Substitutions in an antibody Fv against an Aurantimonas cupin

The site on this cupin domain-containing protein from Aurantimonas posed a mixed chemical problem. Its strands presented leucine, methionine and tryptophan, while the adjoining loops carried aspartate, glutamate and asparagine. An antibody covering this surface would displace water from both nonpolar and charged groups. All structures and binding outcomes described here were computational predictions, and none was measured.

Target sequence: MLIKDHNDGVLEKWRDGVMTQMRVSAVTGAHQICVFEQWCEKGLGAPTHHHAVEEILEVMGGTAEIHVGSETVVVTANQSVLIPAGARHGFRNVGDDILHVRATIASPIFEGRYEDESEQTRRWVPEF

Starting Fv, numbered sequentially along each chain: VH: QVQLQESGPGLVKPSQTLSLTCSFSGFSANNYDYEIGWIRQPSGKGLEWLAYIKWDDDKNYNPSLKSRLTISKDTSKNQVSLKITSVTAADTAVYFCARNFIRGFRYWGQGTLVTVSS VL: DIQMTQSTSSLSASVGDRVTITCRASQRINKKVAWYQQKPGKAVKLLIYYENFLASGVPSRFSGSGSGTDYTLTISSLQQEDFATYFCQQANKKPITFGQGTKLEIK

Backbone model:
């Protein structure tokens, strides 16, 4: 049985104004899923990208504008969005508070392809 | 806009209980991520952390003061409260509430002065 | 308890100067340090958290660095509005503790 105290995780700079912390992944012994959290300054978040696996994006605090395909919704705490495998999606903080999200991804690592970034494929090897 | 505002009695007599309230806006007490702490500053001195309370009601107290401190929250009013029993002149300070994010107190109230005097 | 020591209580500097304020922890704190600015009559302002992450709305002339027990706040080109008292704070272990403060004054 593996127990992970989330206070022991390492906070990483994902991009300017977006901090990230891996909770569960291949690095902690997972084989099929990962869970990570992000904190986003006002106006910031994830640019449009996609990945081959399903994602659940949950808002823990703050207010997110989330787009999936051609649809856009505003999501607040205690709400989540199911992102189908392969669907283009992104989000941004549209509130005045820090946006705090939790992502659950049907893969033991995060790997995504961005549309309008200098890096088209991003694979995360979290620090521990 | 995230705001925190302290309210307190201003003047308290020695041996009485000091009660402080932090009212917050711009985020909900129903969020799954807030941590609100109390910090005090005696005149011309440094900052002393007193306690925090998290969204899940997890609480933590400065061990040097723990026997005199009680922190609580009222989610229906977006308020966090701190009580300090058996006050003395050493408890005279400006009292701040602040919201902690990822190992730093990002949002602070302006503080409320409490004087303990006969 | 982890003590945070700011060995300099007061520092005089001129506008345009590069200023470094230091903070030493009594034990390793794994970069779990924050820096704050306090001006009389104003709310305390977070500048840096987790060693070198800049809080939103804080000018880029502020930066943090350090590891182990030794941490610094740097102001690369001092501005008139930067004259204030600066505190460090560790968040590695309870109780949360602050440095005594360094007052930055006009030379």
């Amino acid at each position: 049985m593996l127990i992970k105290d989330h206070n022991d995780g390492v906070l990483e700079k994902w991009r300017d104004g977006v901090m990230t912390q891996m909770r569960v992944s291949a690095v902690t012994g997972a084989h099929q899923i990962c869970v990570f959290e992000q904190w986003c300054e006002k106006g910031l978040g994830a640019p449009t990208h996609h990945h081959a696996v399903e994602e659940i994006l949950e808002v823990m605090g703050g207010t997110a504008e989330i787009h999936v395909g051609s649809e856009t919704v505003v999501v607040t705490a205690n709400q989540s969005v199911l992102i189908p495998a392969g669907a283009r999606h992104g989000f941004r903080n549209v509130g005045d508070d820090i946006l705090h999200v939790r992502a659950t991804i049907a893969s033991p690592i995060f790997e995504g392809r961005y549309e309008d970034e200098s890096e088209q494929t991003r694979r995360w090897v979290p620090e521990f | 806009q995230v705001q925190l505002q302290e309210s307190g009695p201003g003047l308290v007599k020695p041996s009485q209980t000091l009660s402080l309230t932090c009212s917050f806006s711009g985020f909900s007490a129903n969020n799954y991520d807030y941590e609100i702490g109390w910090i005090r500053q005696p005149s011309g001195k440094g900052l002393e952390w007193l306690a925090y309370i998290k969204w899940d009601d997890d609480k933590n107290y400065n061990p040097s003061l723990k026997s005199r401190l009680t922190i609580s929250k009222d989610t229906s009013k977006n308020q966090v409260s701190l009580k300090i029993t058996s006050v003395t002149a050493a408890d005279t300070a400006v009292y701040f509430c602040a919201r902690n994010f990822i190992r730093g107190f990002r949002y602070w109230g302006q503080g409320t002065l409490v004087t303990v005097s006969s | 308890d982890i003590q945070m020591t700011q060995s300099t209580s007061s520092l005089s500097a001129s506008v345009g100067d590069r200023v470094t304020i230091t903070c030493r922890a009594s034990q390793r704190i794994n970069k779990k340090v924050a820096w704050y600015q306090q001006k009389p009559g104003k709310a305390v302002k977070l500048l840096i958290y987790y060693e070198n992450f800049l809080a939103s709305g804080v000018p880029s002339r502020f930066s943090g660095s350090g590891s182990g027990t030794d941490y610094t706040l740097t102001i690369s080109s001092l501005q008139q509005e930067d004259f204030a008292t600066y505190f460090c704070q560790q968040a590695n272990k309870k109780p949360i503790t602050f440095g005594q403060g360094t007052k930055l004054e006009i030379k």

In the starting model, heavy-chain CDR-H3 placed F101 and I102 against target W39 and formed salt bridges from R99 to target D97 and from R106 to target E41. CDR-H1 lay along target M60, N78 and H100, and light-chain Y50 and F53 covered target L11, E12, K13 and M19. Each step was made from the best design so far, the parent, and compared with it.

The first step combined heavy-chain Y32N with light-chain N92Y, and predicted binding was stronger. Heavy-chain N32 kept the tyrosine's backbone hydrogen bond and packing with target M60, as well as its hydrogen bond to target N78, so the ring appeared dispensable. Light-chain Y92 grazed target D8, where the asparagine had made no lasting contact, and light-chain F53 lost its packing on target K13. Neither substitution could be credited alone, and both were carried forward.

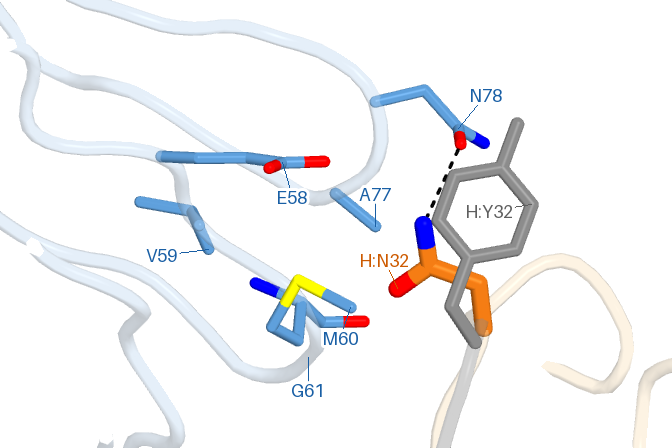
Heavy-chain Y32N near target M60, G61 and N78, with the old side chain gray, the new one orange and target residues blue. In every panel, a dashed line is a polar contact in that particular model; only those that persist from model to model count as bonds in the text.

Heavy-chain R103Q/Y107N had a negative predicted effect. R103 had donated a hydrogen bond to the backbone of target N7, and Y107 had lightly touched target D97 and I98. Neither shorter replacement held a contact, perhaps for lack of reach. The pose also shifted, and among other changes heavy-chain N32 lost its backbone bond to target M60. The parent was kept.

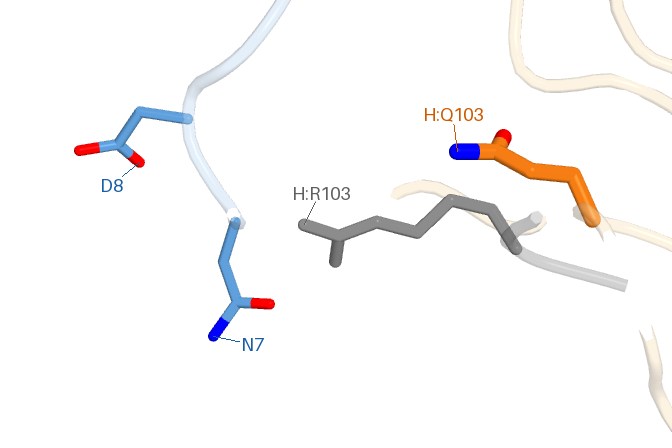
Heavy-chain R103Q beside target N7 and D8.

Heavy-chain F105L with light-chain A55N/A91G strengthened predicted binding. None of these positions made a steady target contact before or after. Elsewhere, light-chain F53 gained packing on target E12 and K13, while heavy-chain R106 lost packing on target I98. An indirect adjustment of the loops was possible, but the contacts did not explain the gain. This design became the parent.

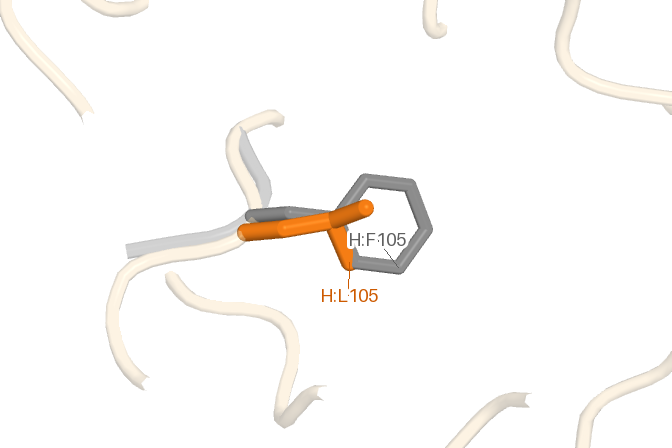
Heavy-chain F105L, with no target residue close enough to be drawn.

With heavy-chain R99Q/F101Y, predicted binding was much weaker. Neutral Q99 gave up the salt bridge to target D97, whereas Y101 still rested on target W39 and I98. Heavy-chain N32 also lost its hydrogen bonds to target M60 and N78, although neighbouring N31 gained one to the backbone of target G62. The missing charge pair was a plausible cause, though this step did not isolate it. Both substitutions were dropped.

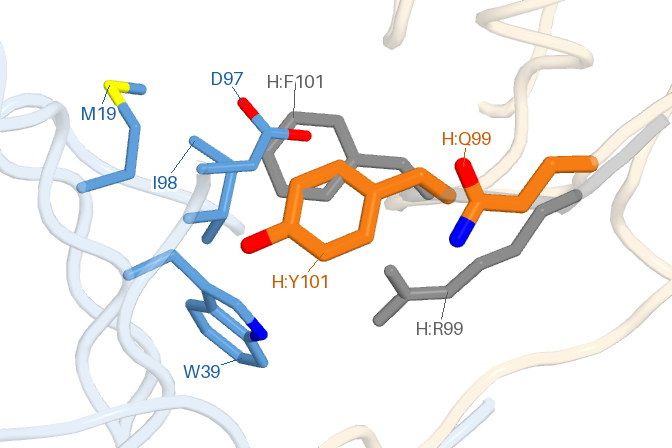
Heavy-chain R99Q/F101Y with target M19, W39, D97 and I98.

Heavy-chain D33T, made alone, had a large negative predicted effect. The aspartate had formed a hydrogen bond with target H100. Threonine only packed against target H100 and M60, and the backbone bond between heavy-chain N32 and target M60 disappeared. This suggested that a carboxylate suited the histidine and helped hold CDR-H1 in register. The aspartate stayed.

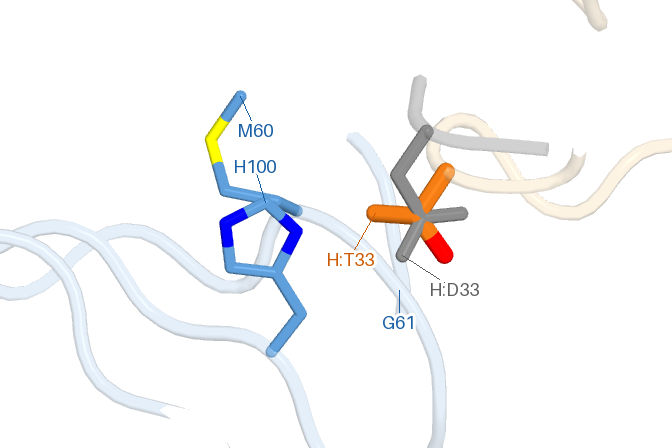
Heavy-chain D33T near target M60, G61 and H100.

The next step, heavy-chain N31I/N32L/Y107N, made predicted binding much weaker and was discarded. In the parent, N31 lay against target G61, N32 bonded to target M60 and N78, and Y107 by now donated a hydrogen bond to target D97. The variant could not be placed reliably on the target, so its contacts were unknown. A leucine side chain cannot form hydrogen bonds, which may have contributed.

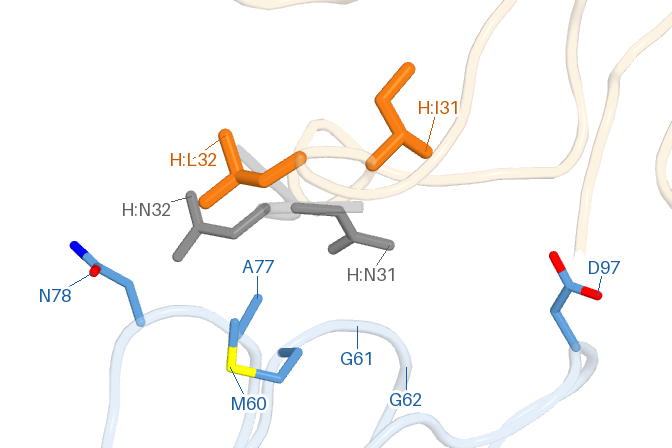
Heavy-chain N31I/N32L with target M60, G61 and N78.

Heavy-chain R106Y with light-chain Y50D/F53I gave much weaker predicted binding. Heavy-chain R106 had paired with target E41. Light-chain Y50 had bonded to the backbone of target G9 and leaned on target L11, while light-chain F53 spanned target L11, E12, K13 and M19. No dependable binding geometry emerged. Removing aromatic surface and making the antibody more negative near acidic residues could each have hurt, and the parent was retained.

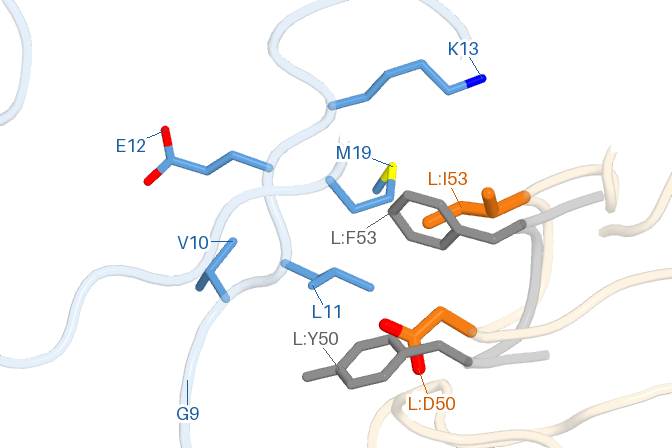
Light-chain Y50D/F53I near target G9, L11, E12, K13 and M19.

For heavy-chain N31Q/R99S with light-chain F53V, the predicted effect was strongly negative. The original residues had supplied, respectively, packing on target G61, the salt bridge to target D97 and broad cover around target L11 and M19. The variant's placement was too uncertain to read. Serine lacks the charge and valine the flat ring, but their shares of the loss could not be separated. Nothing was carried forward.

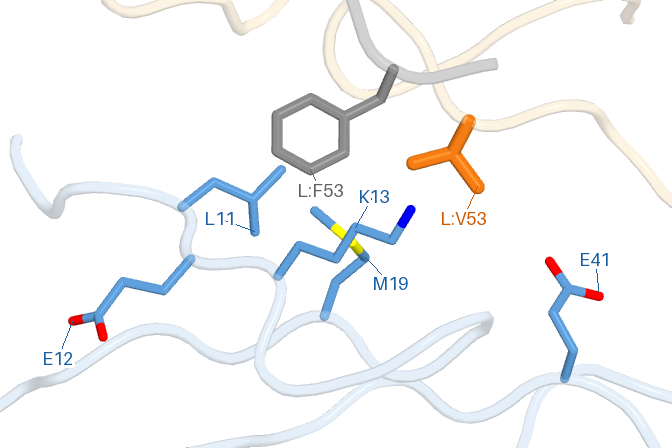
Light-chain F53V with target L11, E12, K13 and M19.

Heavy-chain R99Y on its own left predicted binding much weaker. The salt bridge to target D97 vanished, and tyrosine found no steady partner. Heavy-chain R106 picked up a salt bridge to that aspartate and packing on target I98, without rescuing the design. This single substitution gave the clearest indication that arginine was favored at this particular position, and R99 was kept.

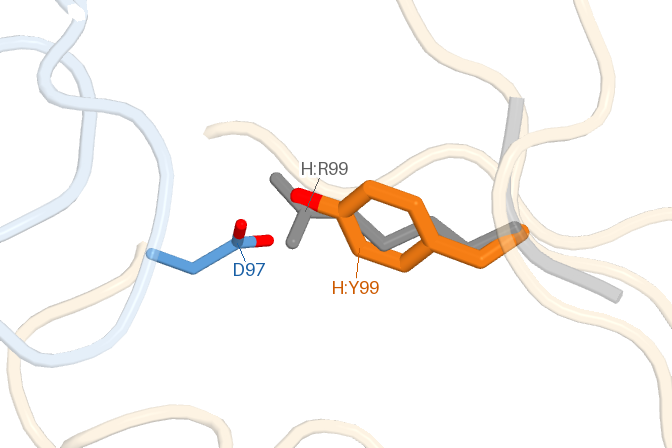
Heavy-chain R99Y beside target D97.

Pairing heavy-chain N32D with light-chain Y50R had a large negative predicted effect. Heavy-chain D32 left target M60 and N78 for target G61 and G62, and heavy-chain D33 took over the backbone bond to M60, as though the loop had slipped by a residue. Light-chain R50 still touched target L11 but lacked the tyrosine's bond to target G9. Heavy-chain F101 also came off target W39. Either substitution could have been responsible, and neither was kept.

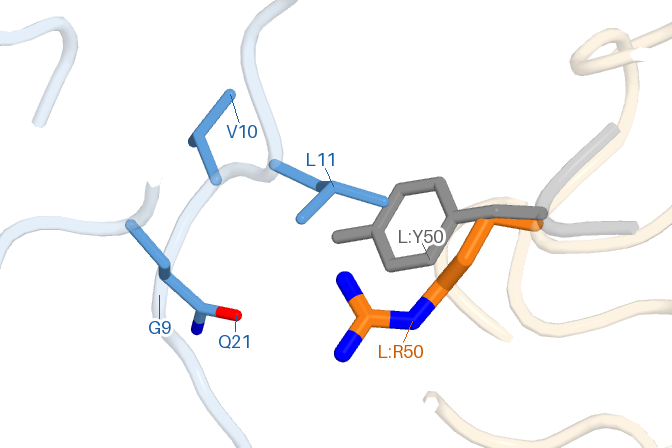
Light-chain Y50R near target G9, V10, L11 and Q21.

After heavy-chain F27R with light-chain K32L, predicted binding was much weaker. The phenylalanine had packed against target D97, and the lysine had donated a hydrogen bond to the backbone of target N7. With no trustworthy pose for the variant, the cause remained open. Adding an arginine near an acid was no benefit in this combination, and the parent stood.

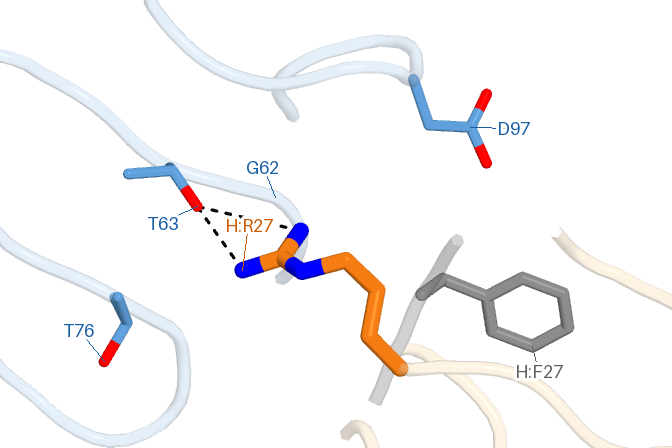
Heavy-chain F27R with target G62, T63, T76 and D97.

Heavy-chain I102L had a positive predicted effect. Leucine preserved the packing on target L11 and W39 and also reached target M19. Light-chain N30 gained hydrogen bonds to the backbone and side chain of target D8, and light-chain Y50 gained one to target Q21. Because leucine and isoleucine are isomers, the gain probably came from shape, with a branch farther from the backbone fitting this nonpolar patch better. The substitution joined the parent.

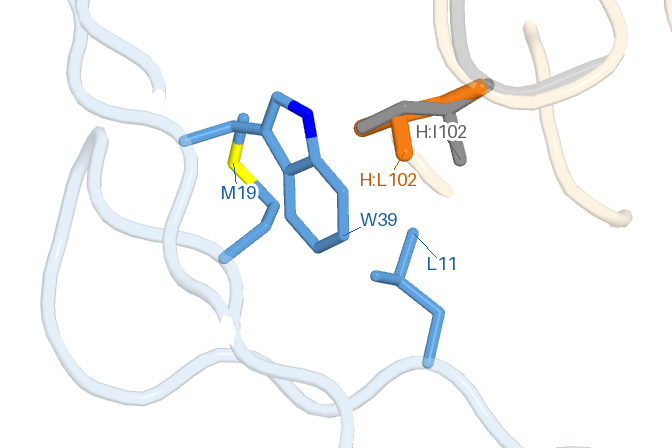
Heavy-chain I102L with target L11, M19 and W39.

Heavy-chain G26Y/N30T/Y107N made predicted binding much weaker and was set aside. G26 had only brushed target D96 and D97, and Y26 merely brushed the latter. T30 lost the asparagine's faint contact with target A77 and N78, and N107 lost the tyrosine's hydrogen bond to target D97. Heavy-chain F101 also lost packing on target M19. Every variant containing Y107N had fared worse, but that substitution was never isolated.

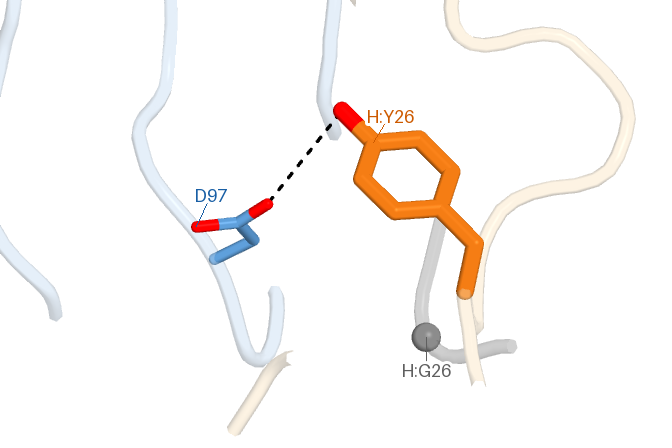
Heavy-chain G26Y near target D97.

For heavy-chain R99T/F101Y with light-chain Y49T, the predicted effect was strongly negative. In the parent, heavy-chain R99 paired with target D97, heavy-chain F101 covered target M19, W39 and I98, and light-chain framework residue Y49 rested on target L11. The variant had no reliable pose. The result agreed with the earlier losses on replacing R99, although the other substitutions may have contributed. The parent was unchanged.

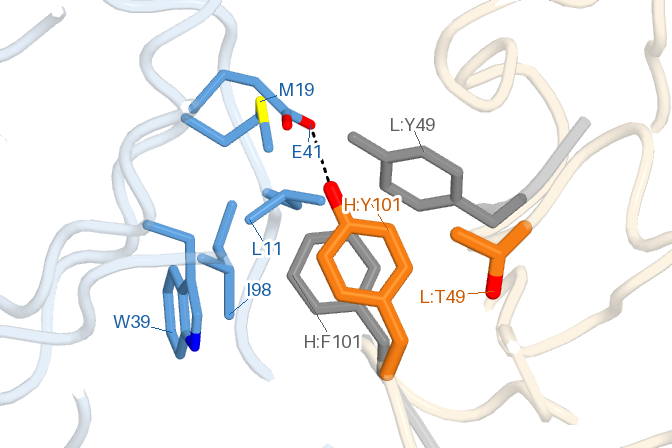
Heavy-chain F101Y and light-chain Y49T with target L11, M19, W39 and I98.

The best design carried heavy-chain Y32N/I102L/F105L and light-chain A55N/A91G/N92Y. Its predicted binding was much stronger than that of the starting Fv, and its interface was modelled with confidence.

Final Fv: VH: QVQLQESGPGLVKPSQTLSLTCSFSGFSANNNDYEIGWIRQPSGKGLEWLAYIKWDDDKNYNPSLKSRLTISKDTSKNQVSLKITSVTAADTAVYFCARNFLRGLRYWGQGTLVTVSS VL: DIQMTQSTSSLSASVGDRVTITCRASQRINKKVAWYQQKPGKAVKLLIYYENFLNSGVPSRFSGSGSGTDYTLTISSLQQEDFATYFCQQGYKKPITFGQGTKLEIK

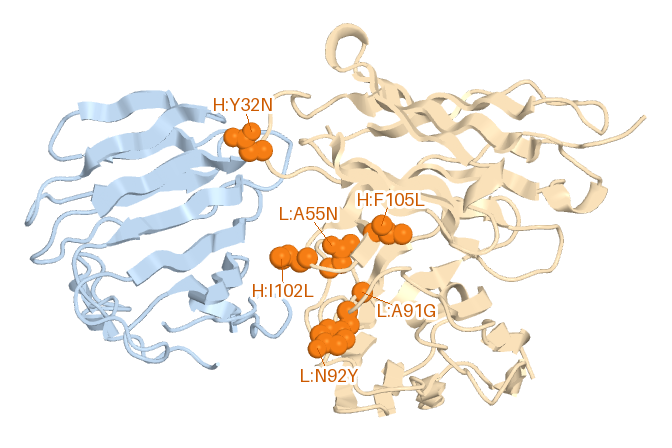
The final complex, with the target pale blue, the antibody pale orange and side chains that differ from the start as orange spheres.

Overall, the predictions favored nonpolar side chains over target L11, M19, W39 and I98, surrounded by well-placed polar partners. Leucine outperformed isoleucine at heavy-chain 102, and aromatic rings remained at heavy-chain 101 and light-chain 49, 50 and 53. Single substitutions also supported heavy-chain R99 opposite target D97 and heavy-chain D33 opposite target H100. Combined substitutions gave less direct support for a small neutral amide at heavy-chain 32 near target N78, heavy-chain R106 at target E41, heavy-chain F27 and Y107 at target D97, and the long hydrogen-bond donors heavy-chain R103 and light-chain K32 at target N7. The predictions argued against removing the arginines that faced target acids, trading the histidine's hydrogen bond for packing, shrinking the light-chain aromatics, or disturbing the backbone pairing between heavy-chain N32 and target M60.